Engineer: The target is a Gfo/Idh/MocA family oxidoreductase from unclassified Caldilineaceae, possibly just one domain: MTLRAGIVGCGGISRAHATAYANLEGVTLSALCDINPKALNTRADEHDVSARYTDYEKMFRQEELDVISVCTHAPLHGPVAIAAARHGVNVLSEKPLSVDLQTADKMLAA

The starting nanobody, numbered sequentially along its chain, is: DVQLVESGGGLVQPGGSLRLSCAASESISGILDMAWYRQGPGEQRELVAVIFINGLARYADSVKGRFTISRDNAKNMVYLLMSNLRPEDTAVYYCNRDFGDPWGQGTQVTVSS

In silico complex, binder last:
């Protein structure tokens, strides 16, 4: 079995998440989402991801994702997590990057 | 570092059941996903079951309906209840946290008549 992962938010912190997924066994980065097409395409090209979305609700409807990383600005964390839950997608708040996620969130909040 | 020790493997006849156990050396309460992998003779290691921190589980199609993953955070234990075992389930089974290093030695399950 291979779990399918997605990233919502393709800013700088998403690079760490995308790299971490490449090192996991039985998990693959399957889709990326960002409202900014330039950020989206840059991150997607770096990791050879073809499933690219500017709308995370559309990504959740069209992709069979098991987990997501939320790499957006803090105000979007709640709405994205709620949308993920509605589609049966687990949010990866304490996955292999839990320390990096907490550190990055603190940096973004400052 | 958390160390994981698998146990409960053995020789069982087809159609039999086993419960595998995974003891963690440190607390696994909090935000950890736990999984079972297996590696058959000459095969690559494969993910067979995962239990997410929210309690949801996912299973490989080959074991769905026969295997049940569970966790007991109070005891720092993860379990894999295997029923209706088949010869193709013969493998070394590994418990894992967060889908990465480190790996334990595993526990051998052999299904043979």
């Amino acid at each position: 079995m291979t779990l399918r992962a997605g990233i919502v938010g393709c800013g700088g912190i998403s690079r760490a998440h995308a790299t971490a997924y490449a090192n996991l066994e039985g998990v693959t980065l399957s889709a990326l989402c960002d409202i900014n097409p330039k950020a989206l395409n840059t991150r997607a090209d770096e990791h050879d991801v073809s499933a690219r979305y500017t709308d995370y609700e559309k990504m959740f409807r069209q992709e069979e994702l098991d987990v997501i990383s939320v790499c957006t600005h803090a105000p979007l964390h709640g709405p994205v997590a709620i949308a993920a839950a509605r589609h049966g997608v687990n949010v990866l708040s304490e996955k292999p990057l839990s320390v990096d996620l907490q550190t990055a969130d603190k940096m973004l909040a400052a | 570092d958390v160390q994981l020790v698998e146990s409960g493997g053995g020789l069982v006849q087809p159609g039999g059941s086993l419960r595998l156990s995974c003891a963690a050396s440190e607390s696994i309460s909090g935000i950890l996903d736990m999984a079972w992998y297996r590696q058959g003779p000459g095969e690559q290691r494969e993910l067979v079951a995962v239990i997410f921190i929210n309690g949801l589980a996912r299973y490989a199609d080959s074991v769905k309906g026969r295997f049940t993953i569970s966790r007991d955070n109070a005891k720092n234990m993860v379990y894999l209840l295997m029923s209706n075992l088949r010869p193709e389930d013969t493998a070394v089974y590994y418990c894992n946290r967060d889908f990465g290093d480190p790996w334990g030695q595993g526990t051998q399950v052999t299904v043979s008549s």

How does it sit?

Analyst: All structures and outcomes here are predictions from modelling, not measurements. The binder's framework residues Y37, R45 and W103 gather around target E25, while L47 and A60 meet target M1. In CDR2, N54 hydrogen-bonds to target N90 and R58 forms a salt bridge with target D66. In CDR3, F99 rests against target L3, L24 and V27.

Engineer: What do the mutations R58Y and F99H do to binding?

Analyst: Predicted binding decreases. The pair removes the charge facing target D66 and makes a hydrophobic contact more polar. Either could matter, but no reliable pose emerges.

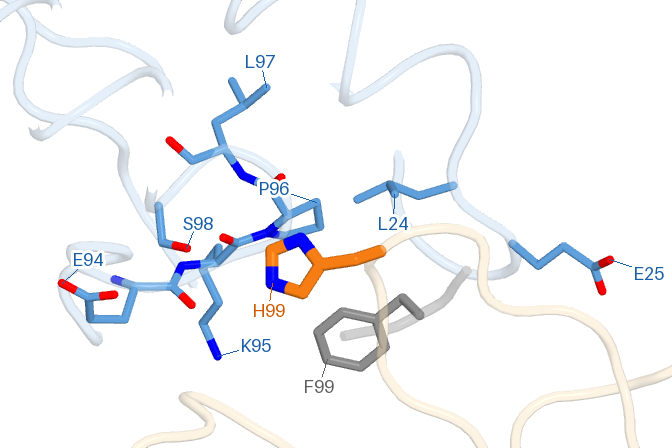
F99H, laid onto the earlier pose near target L24, E25 and K95, with the old side chain gray, the new orange and target residues blue. Only one of the repeated predictions is pictured each time, with dashes for its possible hydrogen bonds; only those that persist from model to model count as bonds in the text.

Engineer: Do L32M and L56S reduce the hold on the target?

Analyst: No, the modelled hold becomes firmer, making this the reference for the next step. In CDR2, L56 only grazes target N90, whereas serine hydrogen-bonds to it, a plausible benefit. Position 32, in CDR1, makes no steady contact either way.

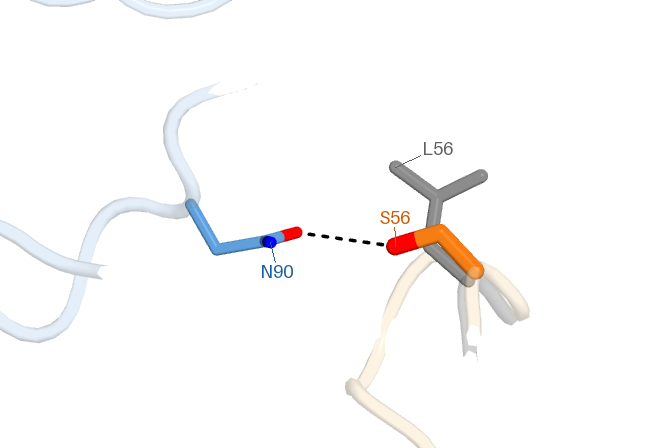
L56S beside target N90.

Engineer: Is the D33M, N54T variant worse than the reference?

Analyst: Yes, it is predicted to be far worse. D33, in CDR1, hardly reaches target L92, while N54 supplies a hydrogen bond to N90 that shorter threonine might miss. The new pose is too uncertain to check.

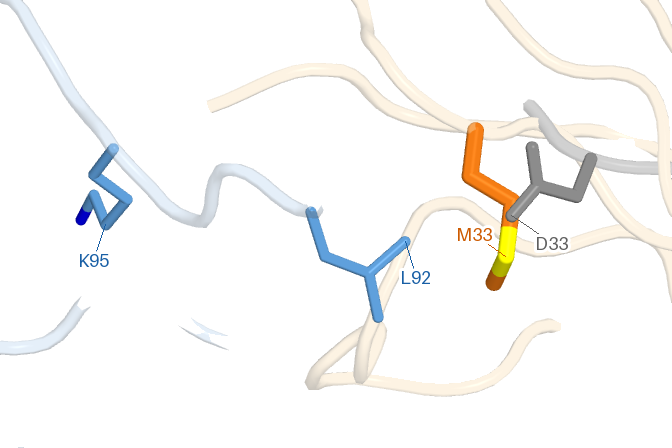
D33M near target L92 and K95.

Engineer: Do G30D and N54T weaken or strengthen the association?

Analyst: They weaken it greatly in the model, leaving no dependable pose. G30, in CDR1, has no lasting target contact, so suspicion falls on the recurring N54T, though it is not isolated.

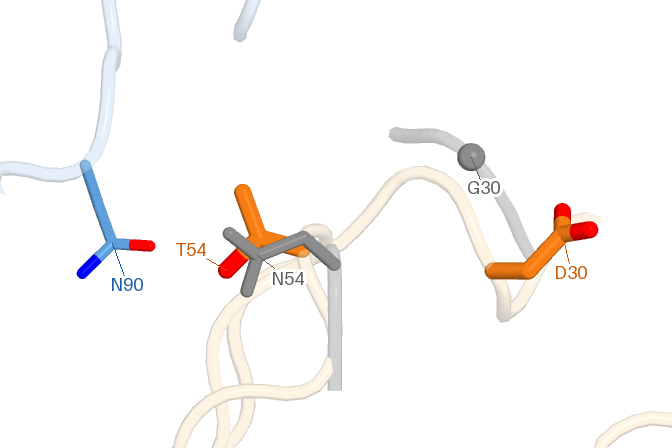
N54T and G30D, laid onto the earlier pose, with target N90.

Engineer: Do D33M and R58L strengthen binding?

Analyst: No, predicted binding gets weaker, and the placement is uncertain. Leucine cannot reproduce R58's salt bridge to target D66 or its hydrogen bond to the target's G88 backbone, which may contribute.

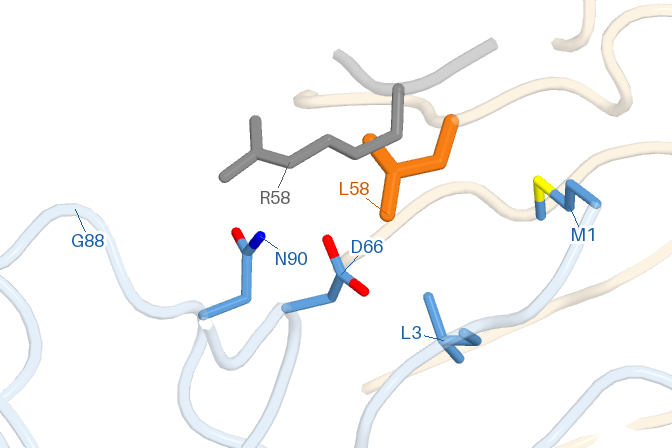
R58L near target M1, D66 and G88.

Engineer: Would N54T with D98N tighten or loosen the grip?

Analyst: Loosen it sharply, the model says, without settling on a pose. D98, in CDR3, merely brushes target L24 and K95. Its charge could matter, but N54T again puts the bond to N90 at risk.

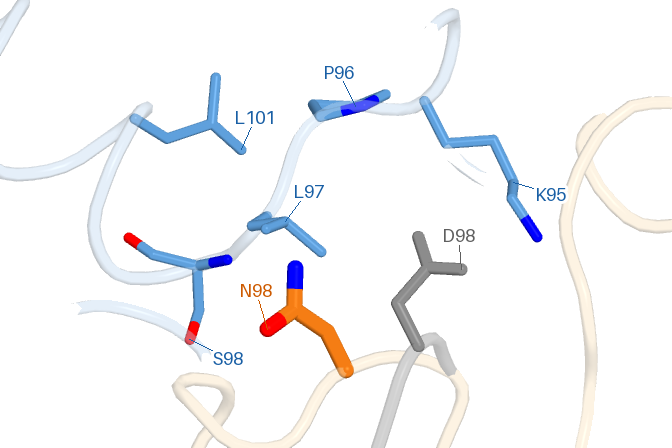
D98N, laid onto the earlier pose, near target K95 and P96.

Engineer: What is the impact of R58L and F99K?

Analyst: Expected binding falls steeply. The binder gives up both the salt bridge to target D66 and the ring against L3, L24 and V27, with no trustworthy arrangement replacing them.

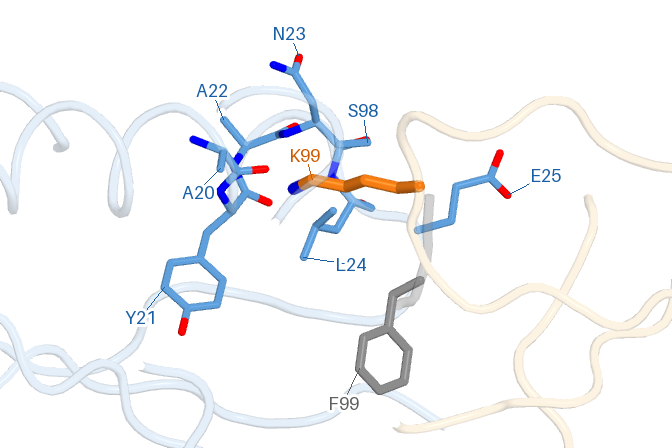
F99K, laid onto the earlier pose, near target N23, L24 and E25.

Engineer: Do D33M and F99K reduce the hold?

Analyst: No, the predicted hold is far firmer, and this becomes the reference. The binder shifts. M33 packs against target A20, Y21 and L24, and M32 now reaches H17, A20 and Y21. K99 only skims target N23, and N54 loses its bond to N90. Flexible, nonpolar methionines seem to suit this largely hydrophobic patch. Both mutations lose with other partners, so the gain may need them together.

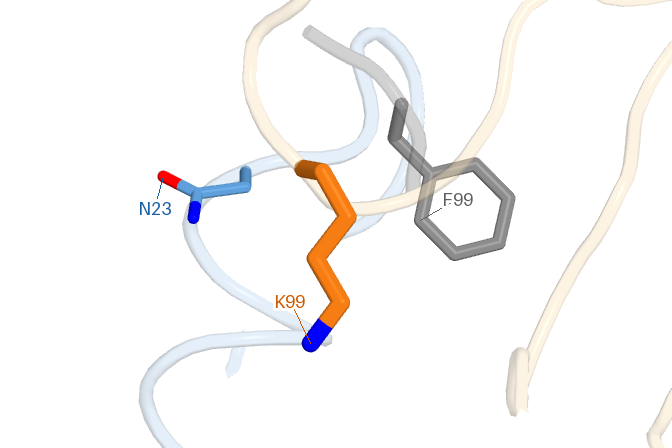
F99K near target N23, with the old binder laid onto the new pose.

Engineer: On this reference, is N54T with D98N worse?

Analyst: Yes, far worse by prediction. N54 now hydrogen-bonds to the target's V91 backbone, and threonine loses that bond while still touching L92. Residue 98 stays against target A20 but loses its charge. Either change could be responsible.

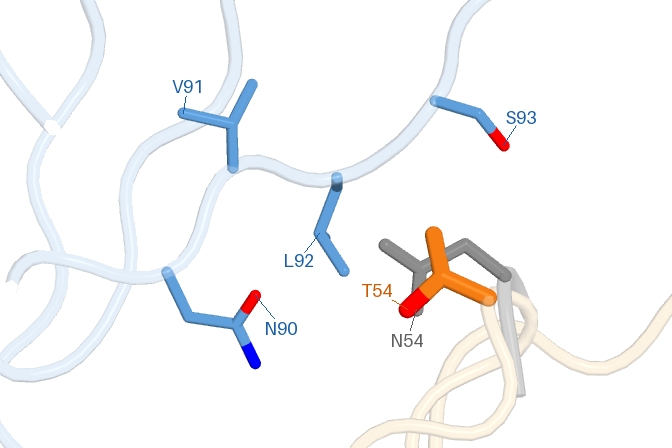
N54T near target V91 and L92.

Engineer: Do M32L and S56K weaken or strengthen the association?

Analyst: They weaken it in the model. Branched leucine keeps target H17 and A20 but misses Y21 and L92, suggesting methionine's reach matters. K56 trades serine's bond to target N90 for one to the V91 backbone, which N54 lets go.

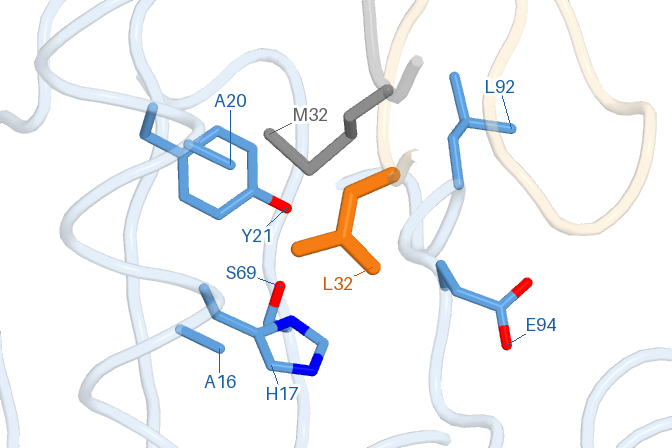
M32L among target H17, A20, Y21 and L92.

Engineer: Do S56L and D98N strengthen binding?

Analyst: No, computed binding gets much weaker. Leucine forfeits the hydrogen bond to target N90 and scarcely reaches V67, while N98 slips off A20. Binder L47 and V50 also leave target L3, and K99's new bonds to the target backbone apparently cannot compensate.

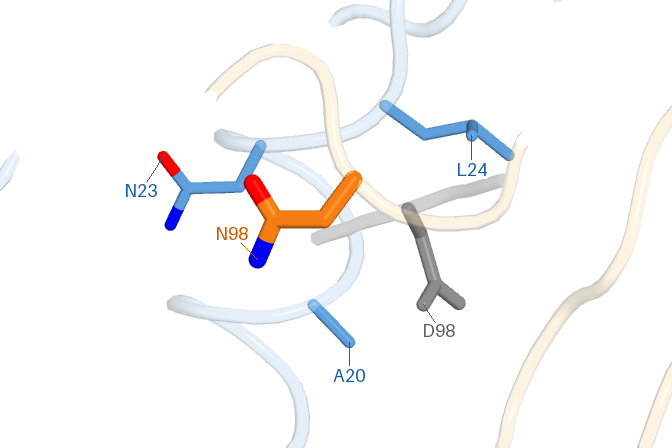
D98N near target A20, N23 and L24.

Engineer: Would F52W and R97F tighten or loosen the grip?

Analyst: Loosen it considerably, as modelled. In CDR2, W52 keeps target V67 and L92 and adds a hydrogen bond to Y21, but M32 loses Y21 and L92. The larger ring may displace it. Position 97, in CDR3, stays marginal, though it loses a charge.

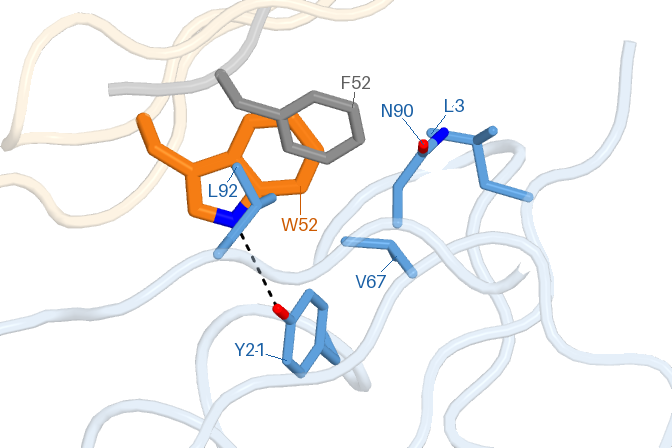
F52W among target Y21, V67 and L92.

Engineer: How do M32N and D98F affect binding?

Analyst: Predicted binding drops sharply. The pose shifts, with polar N32 bonding to the target's S93 backbone and F98 lying against L24 and V27. Both 32 and 33 leave target A20 and Y21, probably costing more than the new contacts return.

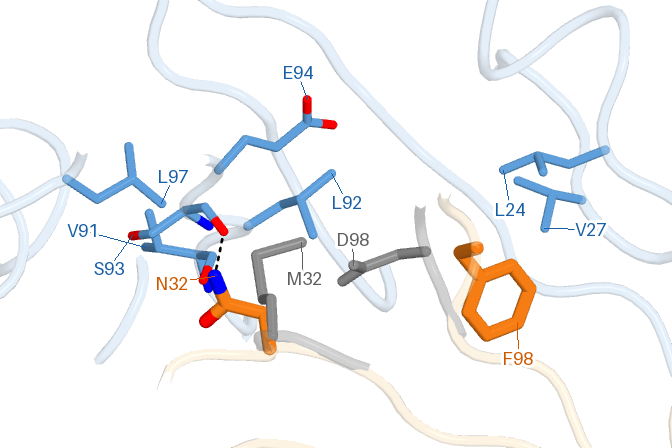
M32N and D98F near target L24, V27 and S93, with the old binder laid onto the new pose.

Engineer: Do S56L and R58F reduce the hold?

Analyst: No, the modelled hold is firmer, so both carry forward. F58 gives up the salt bridge but spreads across target L3, D66, V67 and N90. L56 packs against N90, and F52 gains L3 and Y21. Broader packing seems to outweigh the lost polar bonds, including N54's to V91. Since S56L loses alongside D98N, its value may depend on its partner.

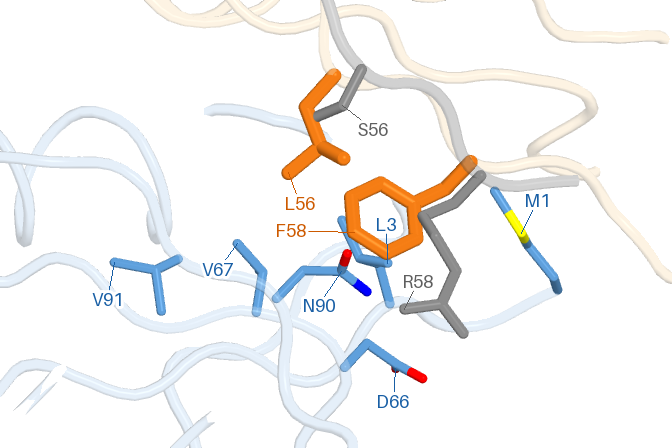
R58F and S56L near target L3, D66, V67 and N90.

Engineer: Is the M32N, G100T variant worse than this reference?

Analyst: Yes, it is expected to be far worse. Short, polar asparagine barely reaches the patch methionine covers around target H17, A20 and L92. In CDR3, T100 loses glycine's faint touch on target N23, and binder L47 loses its backbone bond to M1.

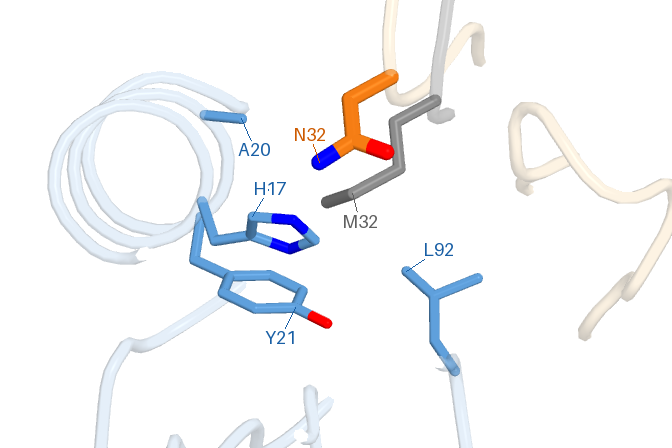
M32N near target H17, A20, Y21 and L92.

Engineer: Do M32L and M33F weaken or strengthen the association?

Analyst: They weaken it markedly in the prediction. L32 misses target A20, while F33 keeps methionine's partners and adds V27. Binder A35 leaves target L24 and W103 leaves E25, though other contacts form. Shape may matter, but the contacts don't explain so large a drop.

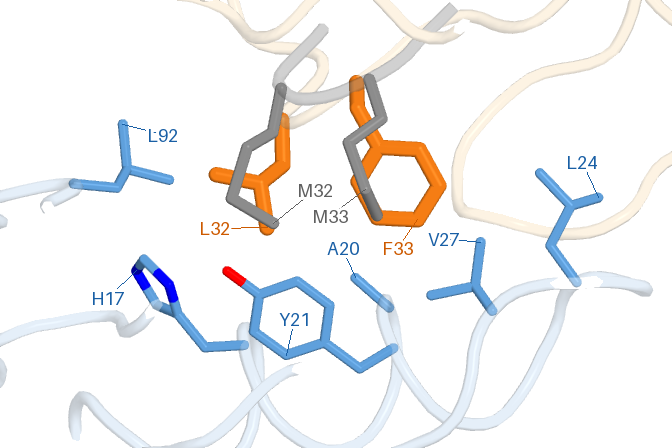
M32L and M33F near target A20, Y21, L24 and V27.

Engineer: Do D98Q and K99I strengthen binding?

Analyst: No, predicted binding gets weaker. I99 gains a backbone bond to target N23 and packs along N23, L24 and E25, but Q98 leaves A20. Losing that contact or the two charges may outweigh the gains.

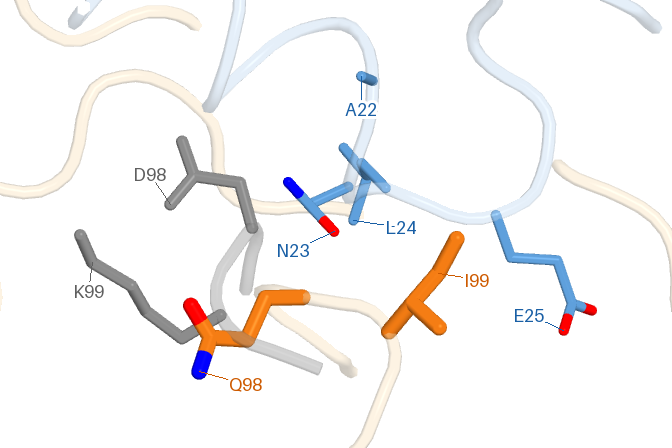
K99I and D98Q near target N23, L24 and E25, with the old binder laid onto the new pose.

Engineer: Which design is best overall, and what does this target want?

Analyst: The best carries L32M, D33M, R58F and F99K, with leucine restored at 56. It is predicted to bind far better than the start, with a confidently modelled interface: DVQLVESGGGLVQPGGSLRLSCAASESISGIMMMAWYRQGPGEQRELVAVIFINGLAFYADSVKGRFTISRDNAKNMVYLLMSNLRPEDTAVYYCNRDKGDPWGQGTQVTVSS

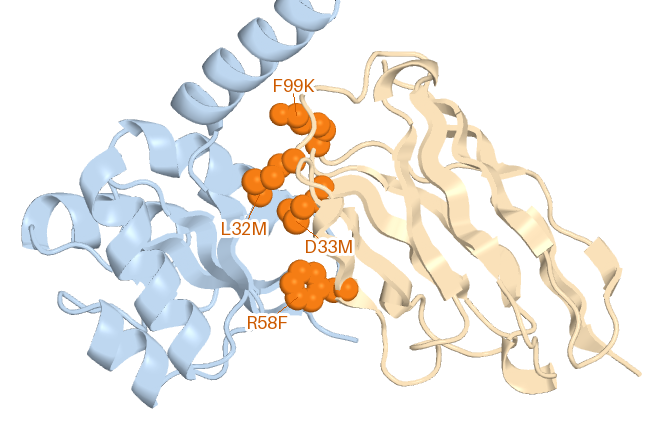
The final complex, with the target pale blue, the binder pale orange and side chains differing from the start as orange spheres.

The predictions favor flexible, nonpolar methionines at binder positions 32 and 33, covering target H17, A20, Y21, L24 and L92. They favor phenylalanines at 52 and 58 over target L3 and V67, with L56 against N90. The framework keeps its polar anchors, Y37 and R45 on target E25 and L47's backbone on M1. K99 accompanies the favored pose despite making little contact.

They disfavor leucine or asparagine at 32, bigger rings at 33 or 52, threonine at 54 and replacing D98. Every mutation comes paired, however, so these preferences are inferences that depend on partner and pose.